Nanobody design against a Flavobacteriaceae Arm DNA-binding domain-containing protein

Target: MRTSSTFSILFWVYGKRAVNNKANIYIRVTLNGKRVNISLKKKINISTWDEKLQRASGTDKDSRILNLYLNEYNQQQLYFEENAVNAAMSEVVNYLK

Starting nanobody, numbered sequentially rather than by an antibody scheme: EVQLQASGGGLVQAGGSLRLSCAASGSFYGIDDAAWYRQSPGKERELVAKSDDEGTDYADSVKGRFTISNDAAKNTVDLQMNSLKPEDTAVYYCNAMVNIGKRIRGLVDEVWGQGTQVTVSS

The predicted pose of the binder on its target:
Amino acid sequence: MRTSSTFSILFWVYGKRAVNNKANIYIRVTLNGKRVNISLKKKINISTWDEKLQRASGTDKDSRILNLYLNEYNQQQLYFEENAVNAAMSEVVNYLK
Amino acid sequence: EVQLQASGGGLVQAGGSLRLSCAASGSFYGIDDAAWYRQSPGKERELVAKSDDEGTDYADSVKGRFTISNDAAKNTVDLQMNSLKPEDTAVYYCNAMVNIGKRIRGLVDEVWGQGTQVTVSS
């Protein structure tokens, strides 16, 4: 079994629930094999989501704003590896422990 | 550990009705959104109906015949199916994003129910 340092974030769009080509985007947080999702309470056009890059591929304002939110969550992974996550992420980590 | 139990399937004649029920149990604080899917042999699973904070939506093939509803008191998500056609024959699956967070908004877990067979005869 790996230690609590096994922490990762994956963004995913629920395409199988898409309506009008839009679907909710979620954050999957994994700690030592346990998973939970955080709903961003945001919809994205499924055709602009790049699953390999983990980012919206559009150049429009909405894509740029979403990608800034996603960058913030990626920084929480770095902060976790240095034992310095913020309070909200601490609640997620405690749930998964 | 949240579980979903789908029930209510069966054999019915064309033009008939069935009500499917999806009961949630376990440790959770509510159902954030829910959906019913179906799968016919040789086909991919397809969305039939969904319910979320923006309301309900349906596949074009079932609009006006099917109604999704939830009962927070019973923790069930039901699918009322009227005017059934042979092409509605499939295994039906319920699915929910279940709220598991006491403090964190949007902390959810995805749960699938086991399938329930619906067969519509001519």

All structures and binding effects here are computed predictions that would still need testing at the bench.

Design 1. With tyrosine in place of Asp53 and aspartate in place of Glu54, both in the nanobody's CDR2, the modelled interaction stayed about the same. Asp53 had no steady partner, whereas the tyrosine lay against target Lys41 and hydrogen-bonded to target Asn24 and the backbone of Lys41 and Lys42. The shorter Asp54 kept the salt bridge to target Lys43 but lost the packing against it. The starting nanobody remained the parent.

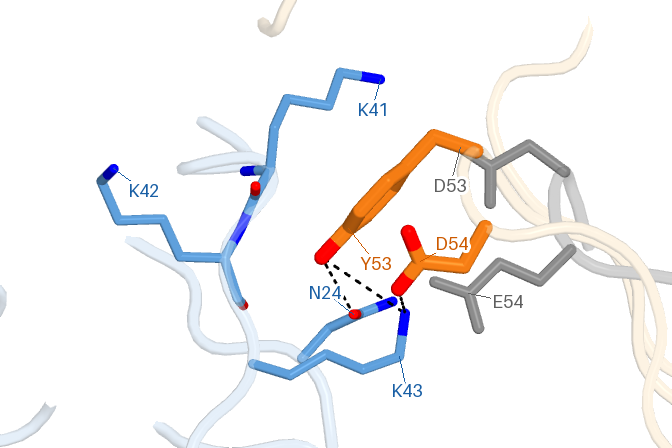
Tyrosine in place of Asp53 and aspartate in place of Glu54 near target Asn24 and Lys41 to Lys43, with old side chains gray, new ones orange and target residues blue. In every panel, a dashed line is a polar contact in that particular model; the text follows the consensus of the predictions, so the two can differ.

Design 2. CDR3 received glutamate in place of Ala96, leucine in place of Ile100 and asparagine in place of Ile104, and the modelled interaction hardly changed. Position 96 still only grazed target Arg17. Leu100 kept target Tyr95 but lost Val36, while Asn104 gave up target Val92 and gained a backbone hydrogen bond to Glu91. The nanobody's Leu107 picked up Val92, perhaps compensating. The parent was kept.

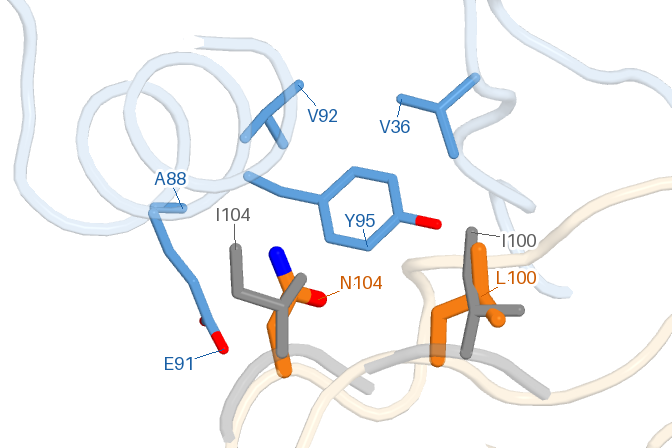
Asparagine in place of Ile104 and leucine in place of Ile100, with target Val36, Glu91, Val92 and Tyr95.

Design 3. Alanine in place of Glu54, plus phenylalanine in place of Met97 in CDR3, left the modelled interaction about level. Alanine could not form the salt bridge to target Lys43. Methionine had rested on target Trp12 and Tyr26, and the ring also reached Tyr14 and Arg17, but the nanobody's Asp33 lost its salt bridge to Arg17. Gains and losses may have cancelled, and neither edit was retained.

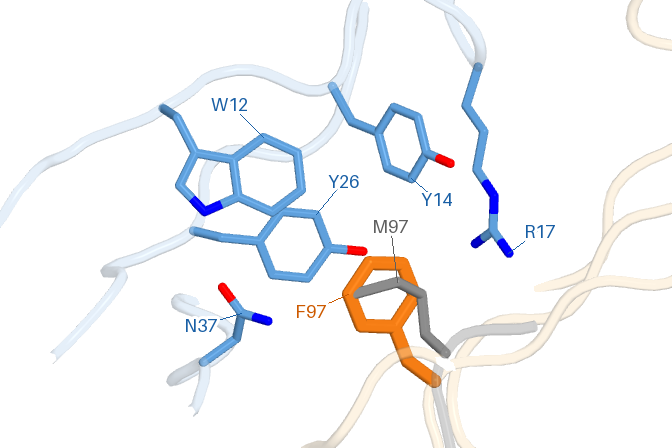
Phenylalanine in place of Met97 among target Trp12, Tyr14, Arg17 and Tyr26.

Design 4. Glutamine in place of Glu54 and methionine in place of Asp57 made the modelled interaction weaker. The parent's residues had paired with target Lys43 and leaned on target Val19, respectively, but this variant could not be placed reliably. Since design 3 had tolerated a neutral residue at 54, the methionine was a plausible but unproven culprit. The parent stayed.

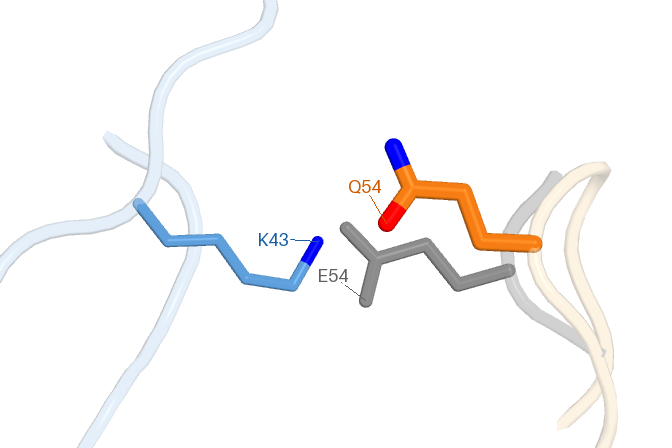
Glutamine in place of Glu54 beside target Lys43, with the variant laid onto the parent's pose.

Design 5. Arginine went in place of Asp33 in CDR1 and aspartate in place of Glu110 in CDR3. The modelled interaction became much weaker, with no trustworthy binding geometry. Asp33 had formed a salt bridge with target Arg17, so the edit would bring like charges together, a likely source of repulsion. Shortening Glu110 could also have disturbed its hydrogen bond to target Tyr14. Both edits were dropped.

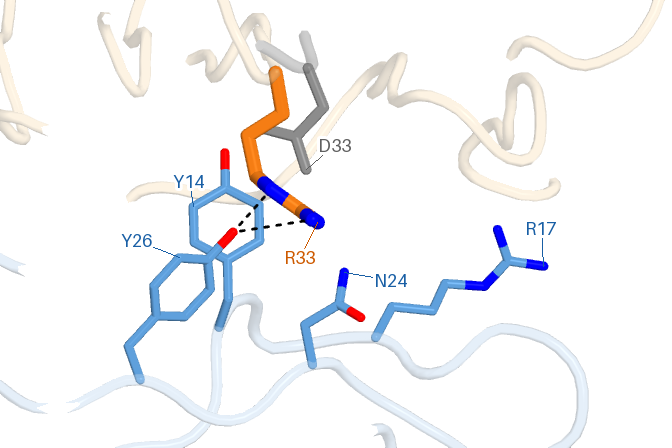
Arginine in place of Asp33 near target Tyr14, Arg17, Asn24 and Tyr26.

Design 6. Valine in place of Ile100 and tryptophan in place of Glu110 weakened the modelled interaction sharply, leaving its geometry uncertain. Ile100 had contacted target Val36 and Tyr95, which a shorter side chain might struggle to span. Glu110 had hydrogen-bonded to target Tyr14, and a bulky ring lacking that carboxylate may have fitted poorly. The two effects could not be separated, and the parent stood.

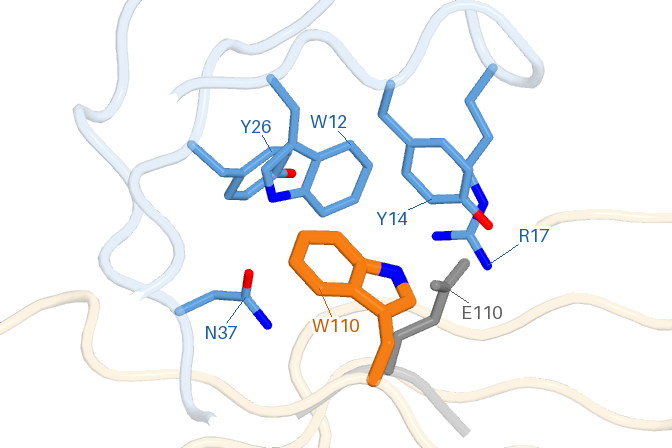
Tryptophan in place of Glu110, with target Trp12, Tyr14, Arg17 and Tyr26.

Design 7. With threonine in place of Asp33 and aspartate in place of Glu110, the modelled interaction held roughly steady. Threonine replaced the salt bridge to target Arg17 with a hydrogen bond, and Asp110 preserved both the hydrogen bond and the packing with target Tyr14. Design 5 had shared this aspartate, which pointed to Arg33 as the trouble there. The parent was unchanged.

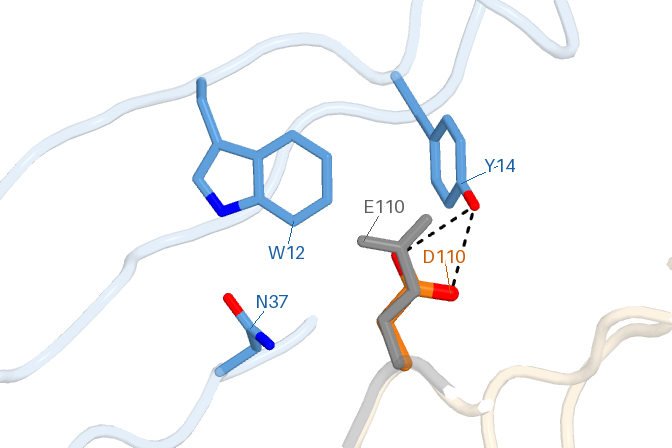
Aspartate in place of Glu110 near target Trp12, Tyr14 and Asn37.

Design 8. This one combined glutamate in place of Asp32, asparagine in place of Asp57 and lysine in place of Asn95. The modelled interaction was far weaker, and no dependable pose emerged. In the parent, Asp32 had paired with target Lys41, Asp57 had touched Val19, and Asn95 had hydrogen-bonded to Tyr14 and Arg17. A long, positive lysine beside that arginine looked the least suitable edit, though it was not tested alone. None was kept.

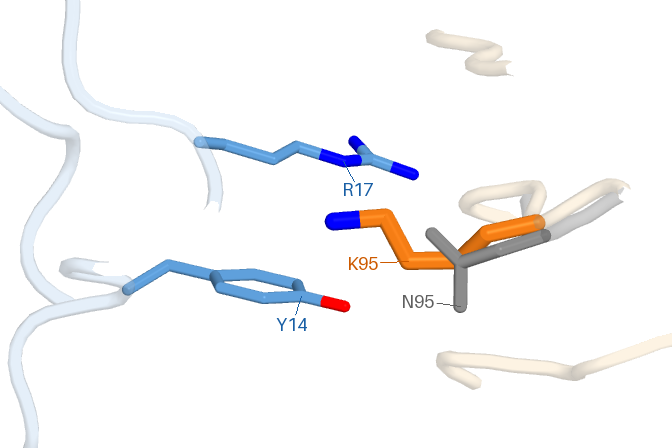
Lysine in place of Asn95 beside target Tyr14 and Arg17, with the variant laid onto the parent's pose.

Design 9. Glycine in place of Glu54 and aspartate in place of Gly55 strengthened the modelled interaction. Position 54 lost target Lys43, while position 55, previously without a steady partner, now rested on target Val19. The nanobody's Lys50 traded its hydrogen bond to the backbone of target Arg17 for bonds to those of Lys16 and Ala18. Moving the flexible glycine may have let CDR2 settle better against this target loop. This design became the parent.

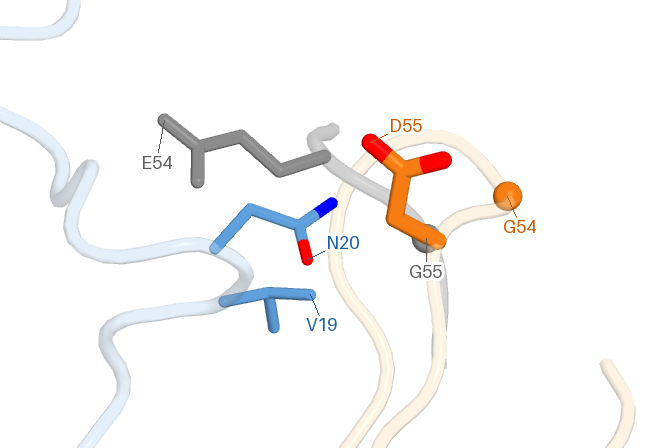
Aspartate in place of Gly55 and glycine in place of Glu54 near target Val19 and Asn20, with the old binder laid onto the new pose.

Design 10. After proline was put in place of Asp32 and alanine in place of Val108, the modelled interaction got much weaker. Proline lost the salt bridge to target Lys41. Ala108 kept the backbone pairing with target Asn37 but no longer packed against it or Tyr26, suggesting that backbone bonding alone was not enough there. Either loss could have mattered, and design 9 remained the parent.

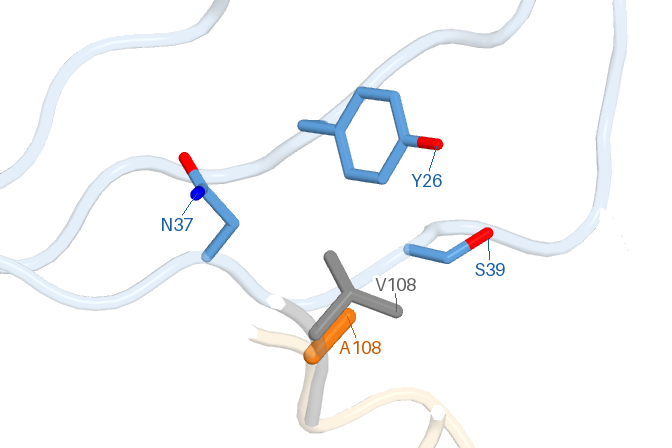
Alanine in place of Val108, with target Tyr26, Asn37 and Ser39.

Design 11. Aspartate in place of Ala35 in CDR1, together with valine in place of Ile104, gave a far weaker modelled interaction. Asp35 added a salt bridge to target Arg17, which alanine had simply touched. Val104 lost target Tyr95 but gained Ala88 and a backbone hydrogen bond to Glu91. The contacts did not readily explain the drop, although burying a charge at 35 may have been costly. Both edits were discarded.

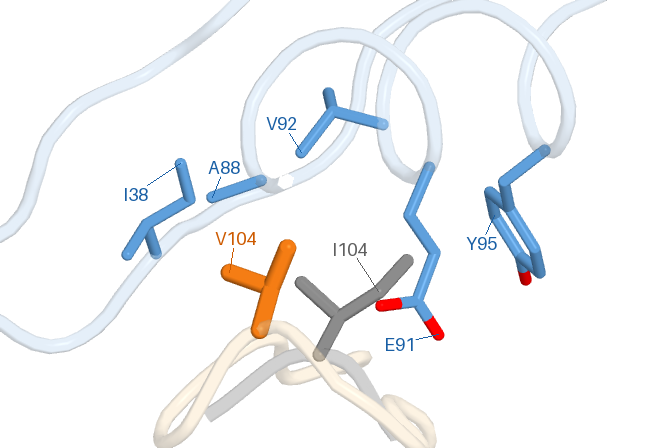
Valine in place of Ile104 near target Ala88, Glu91, Val92 and Tyr95.

Design 12. The edits were serine in place of Asp53, serine in place of Asp55 and isoleucine in place of Leu107, and the modelled interaction weakened. In this parent, Asp53 had formed a salt bridge with target Lys43 and Asp55 had touched Val19, but neither serine found a steady partner. Ile107 shifted from target Val36 and Tyr95 to Glu91 and Val92, perhaps because it branches closer to the backbone. The parent was retained.

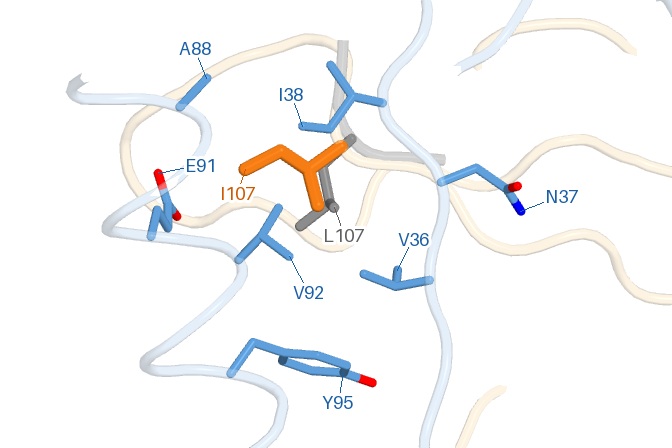
Isoleucine in place of Leu107 among target Val36, Glu91, Val92 and Tyr95.

Design 13. Alanine in place of Asp52 and phenylalanine in place of Leu107 produced a weaker modelled interaction. Asp52 had hydrogen-bonded to target Asn24 and paired with Lys43, and alanine could do neither. Phe107 kept target Val36 and Tyr95 and added Glu91 and Val92, while the nanobody's Asp33 lost its salt bridge to Arg17. The polar losses probably outweighed the broader packing, and the edits were not carried forward.

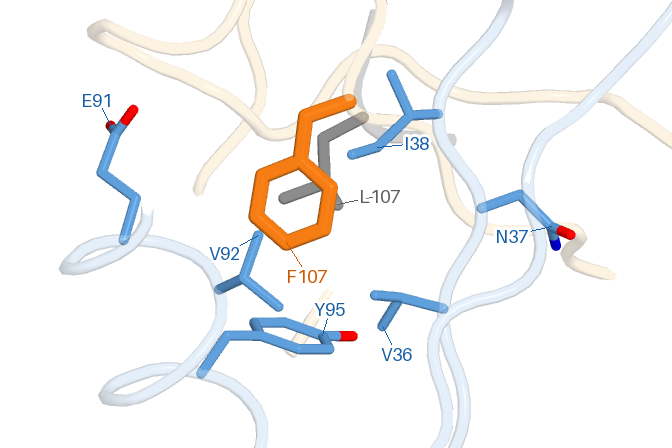
Phenylalanine in place of Leu107, with target Val36, Glu91, Val92 and Tyr95.

Design 14. With tyrosine in place of Thr56 and histidine in place of Arg103, the modelled interaction came out weaker. Threonine had brushed target Val19, and tyrosine found no lasting contact. Histidine packed against target Glu91, which arginine had only grazed in this parent. The drop may have been indirect, since the nanobody's Ala35 and Lys50 both lost their packing on target Arg17. Design 9 stayed the parent.

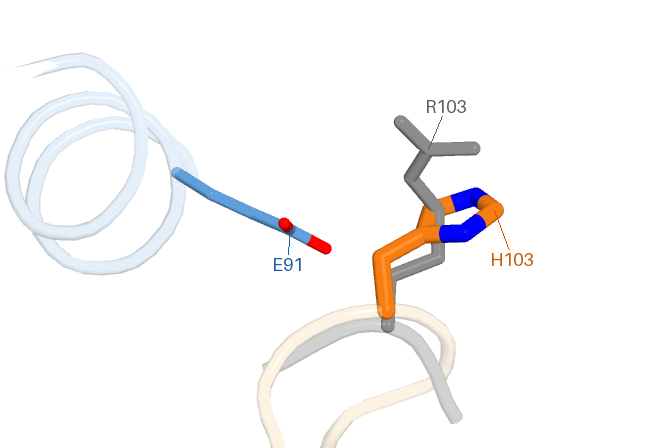
Histidine in place of Arg103 next to target Glu91.

Design 15. Proline in place of Lys102 and threonine in place of Val108 made the modelled interaction stronger. Neither residue at 102 touched the target steadily, so any benefit from proline may have come from stiffening CDR3. Threonine, similar in shape to valine, kept the packing on target Tyr26 and the backbone pairing with Asn37. The nanobody's Asp32 also gained hydrogen bonds to target Tyr26 and Ser39. Both edits went into the new parent.

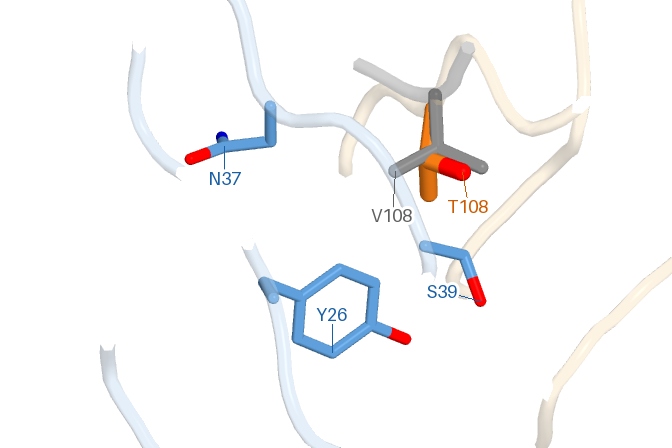
Threonine in place of Val108, with target Tyr26, Asn37 and Ser39.

Design 16. CDR3 took phenylalanine in place of Ile100, valine in place of Arg105 and asparagine in place of Gly106, and the modelled interaction grew stronger. Phe100 packed on target Tyr95, which isoleucine had only skimmed in this parent. Arg105 had just reached target Ile38, whereas valine nestled against Ile38, Ala88 and Val92, a natural match for that nonpolar patch. Asn106 kept the backbone bond to target Ser39 and added packing on Ser39 and Lys41. The set was adopted as the parent.

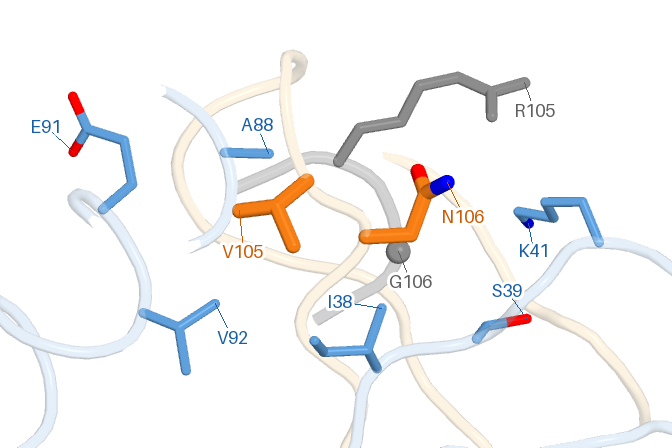
Asparagine in place of Gly106 and valine in place of Arg105, with target Ile38, Ser39, Lys41, Ala88 and Val92.

Design 17. Glycine in place of Asp55, isoleucine in place of Phe100 and glycine in place of Asn106 left the modelled interaction much weaker, and the nanobody shifted position. The glycines lost the packing on target Val19, Ser39 and Lys41, although Ile100 reached both Val36 and Tyr95. The nanobody's Asp32 also lost its hydrogen bonds to target Tyr26 and Ser39. Val105 was still present, so it evidently could not sustain the gain alone. The parent was kept.

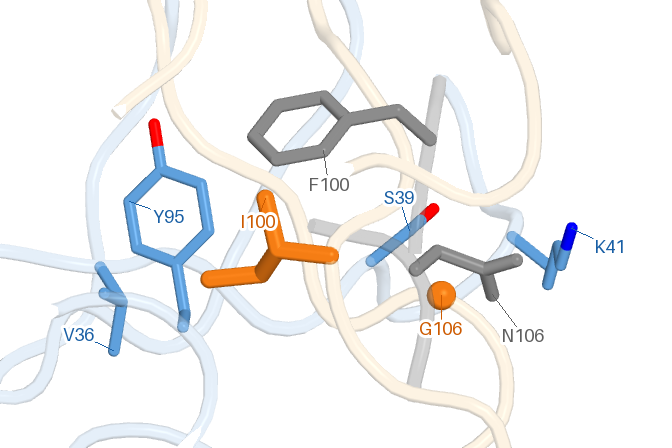
Glycine in place of Asn106 and isoleucine in place of Phe100, with target Val36, Ser39, Lys41 and Tyr95.

Design 16 was the best overall, with a confidently predicted interface and a far stronger modelled interaction than the start. It carried Gly54, Asp55, Phe100, Pro102, Val105, Asn106 and Thr108.

Final sequence: EVQLQASGGGLVQAGGSLRLSCAASGSFYGIDDAAWYRQSPGKERELVAKSDDGDTDYADSVKGRFTISNDAAKNTVDLQMNSLKPEDTAVYYCNAMVNFGPRIVNLTDEVWGQGTQVTVSS

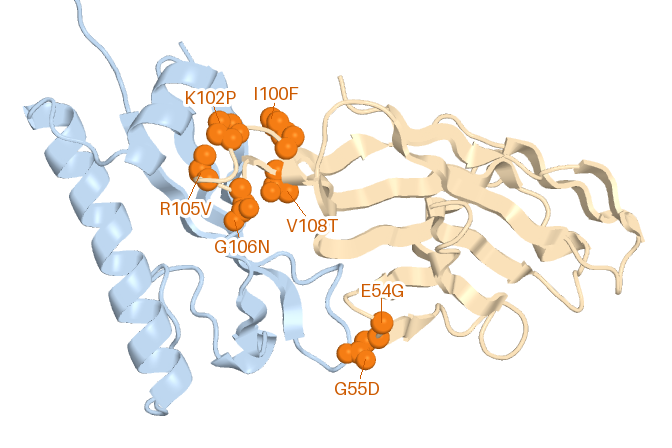
The whole final complex, with the target pale blue, the nanobody pale orange and side chains that differ from the start as orange spheres.

For this target, the predictions favor acidic or polar side chains facing its basic residues: nanobody Asp32 at target Lys41, Asp52 at Lys43, and Asp33, Asn95 and Glu110 around Arg17. Nanobody Lys50 and Asp55 hold the target loop from Lys16 to Val19, with glycine at 54. In CDR3, they favor backbone pairing from positions 106 and 108 to target Ser39 and Asn37, supported by modest side chains such as asparagine and threonine. Nonpolar Phe100, Ile104, Val105 and Leu107 cover the target's helix and adjacent strand, and Met97 lies against target Tyr14 and Tyr26.

Because the edits came in groups, the cautions are inferences. The predictions argue against positive charge at nanobody positions 33 or 95, an added charge at 35, bulk at 110, and trimming away the side chains at 32, 52, 55, 106 or 108.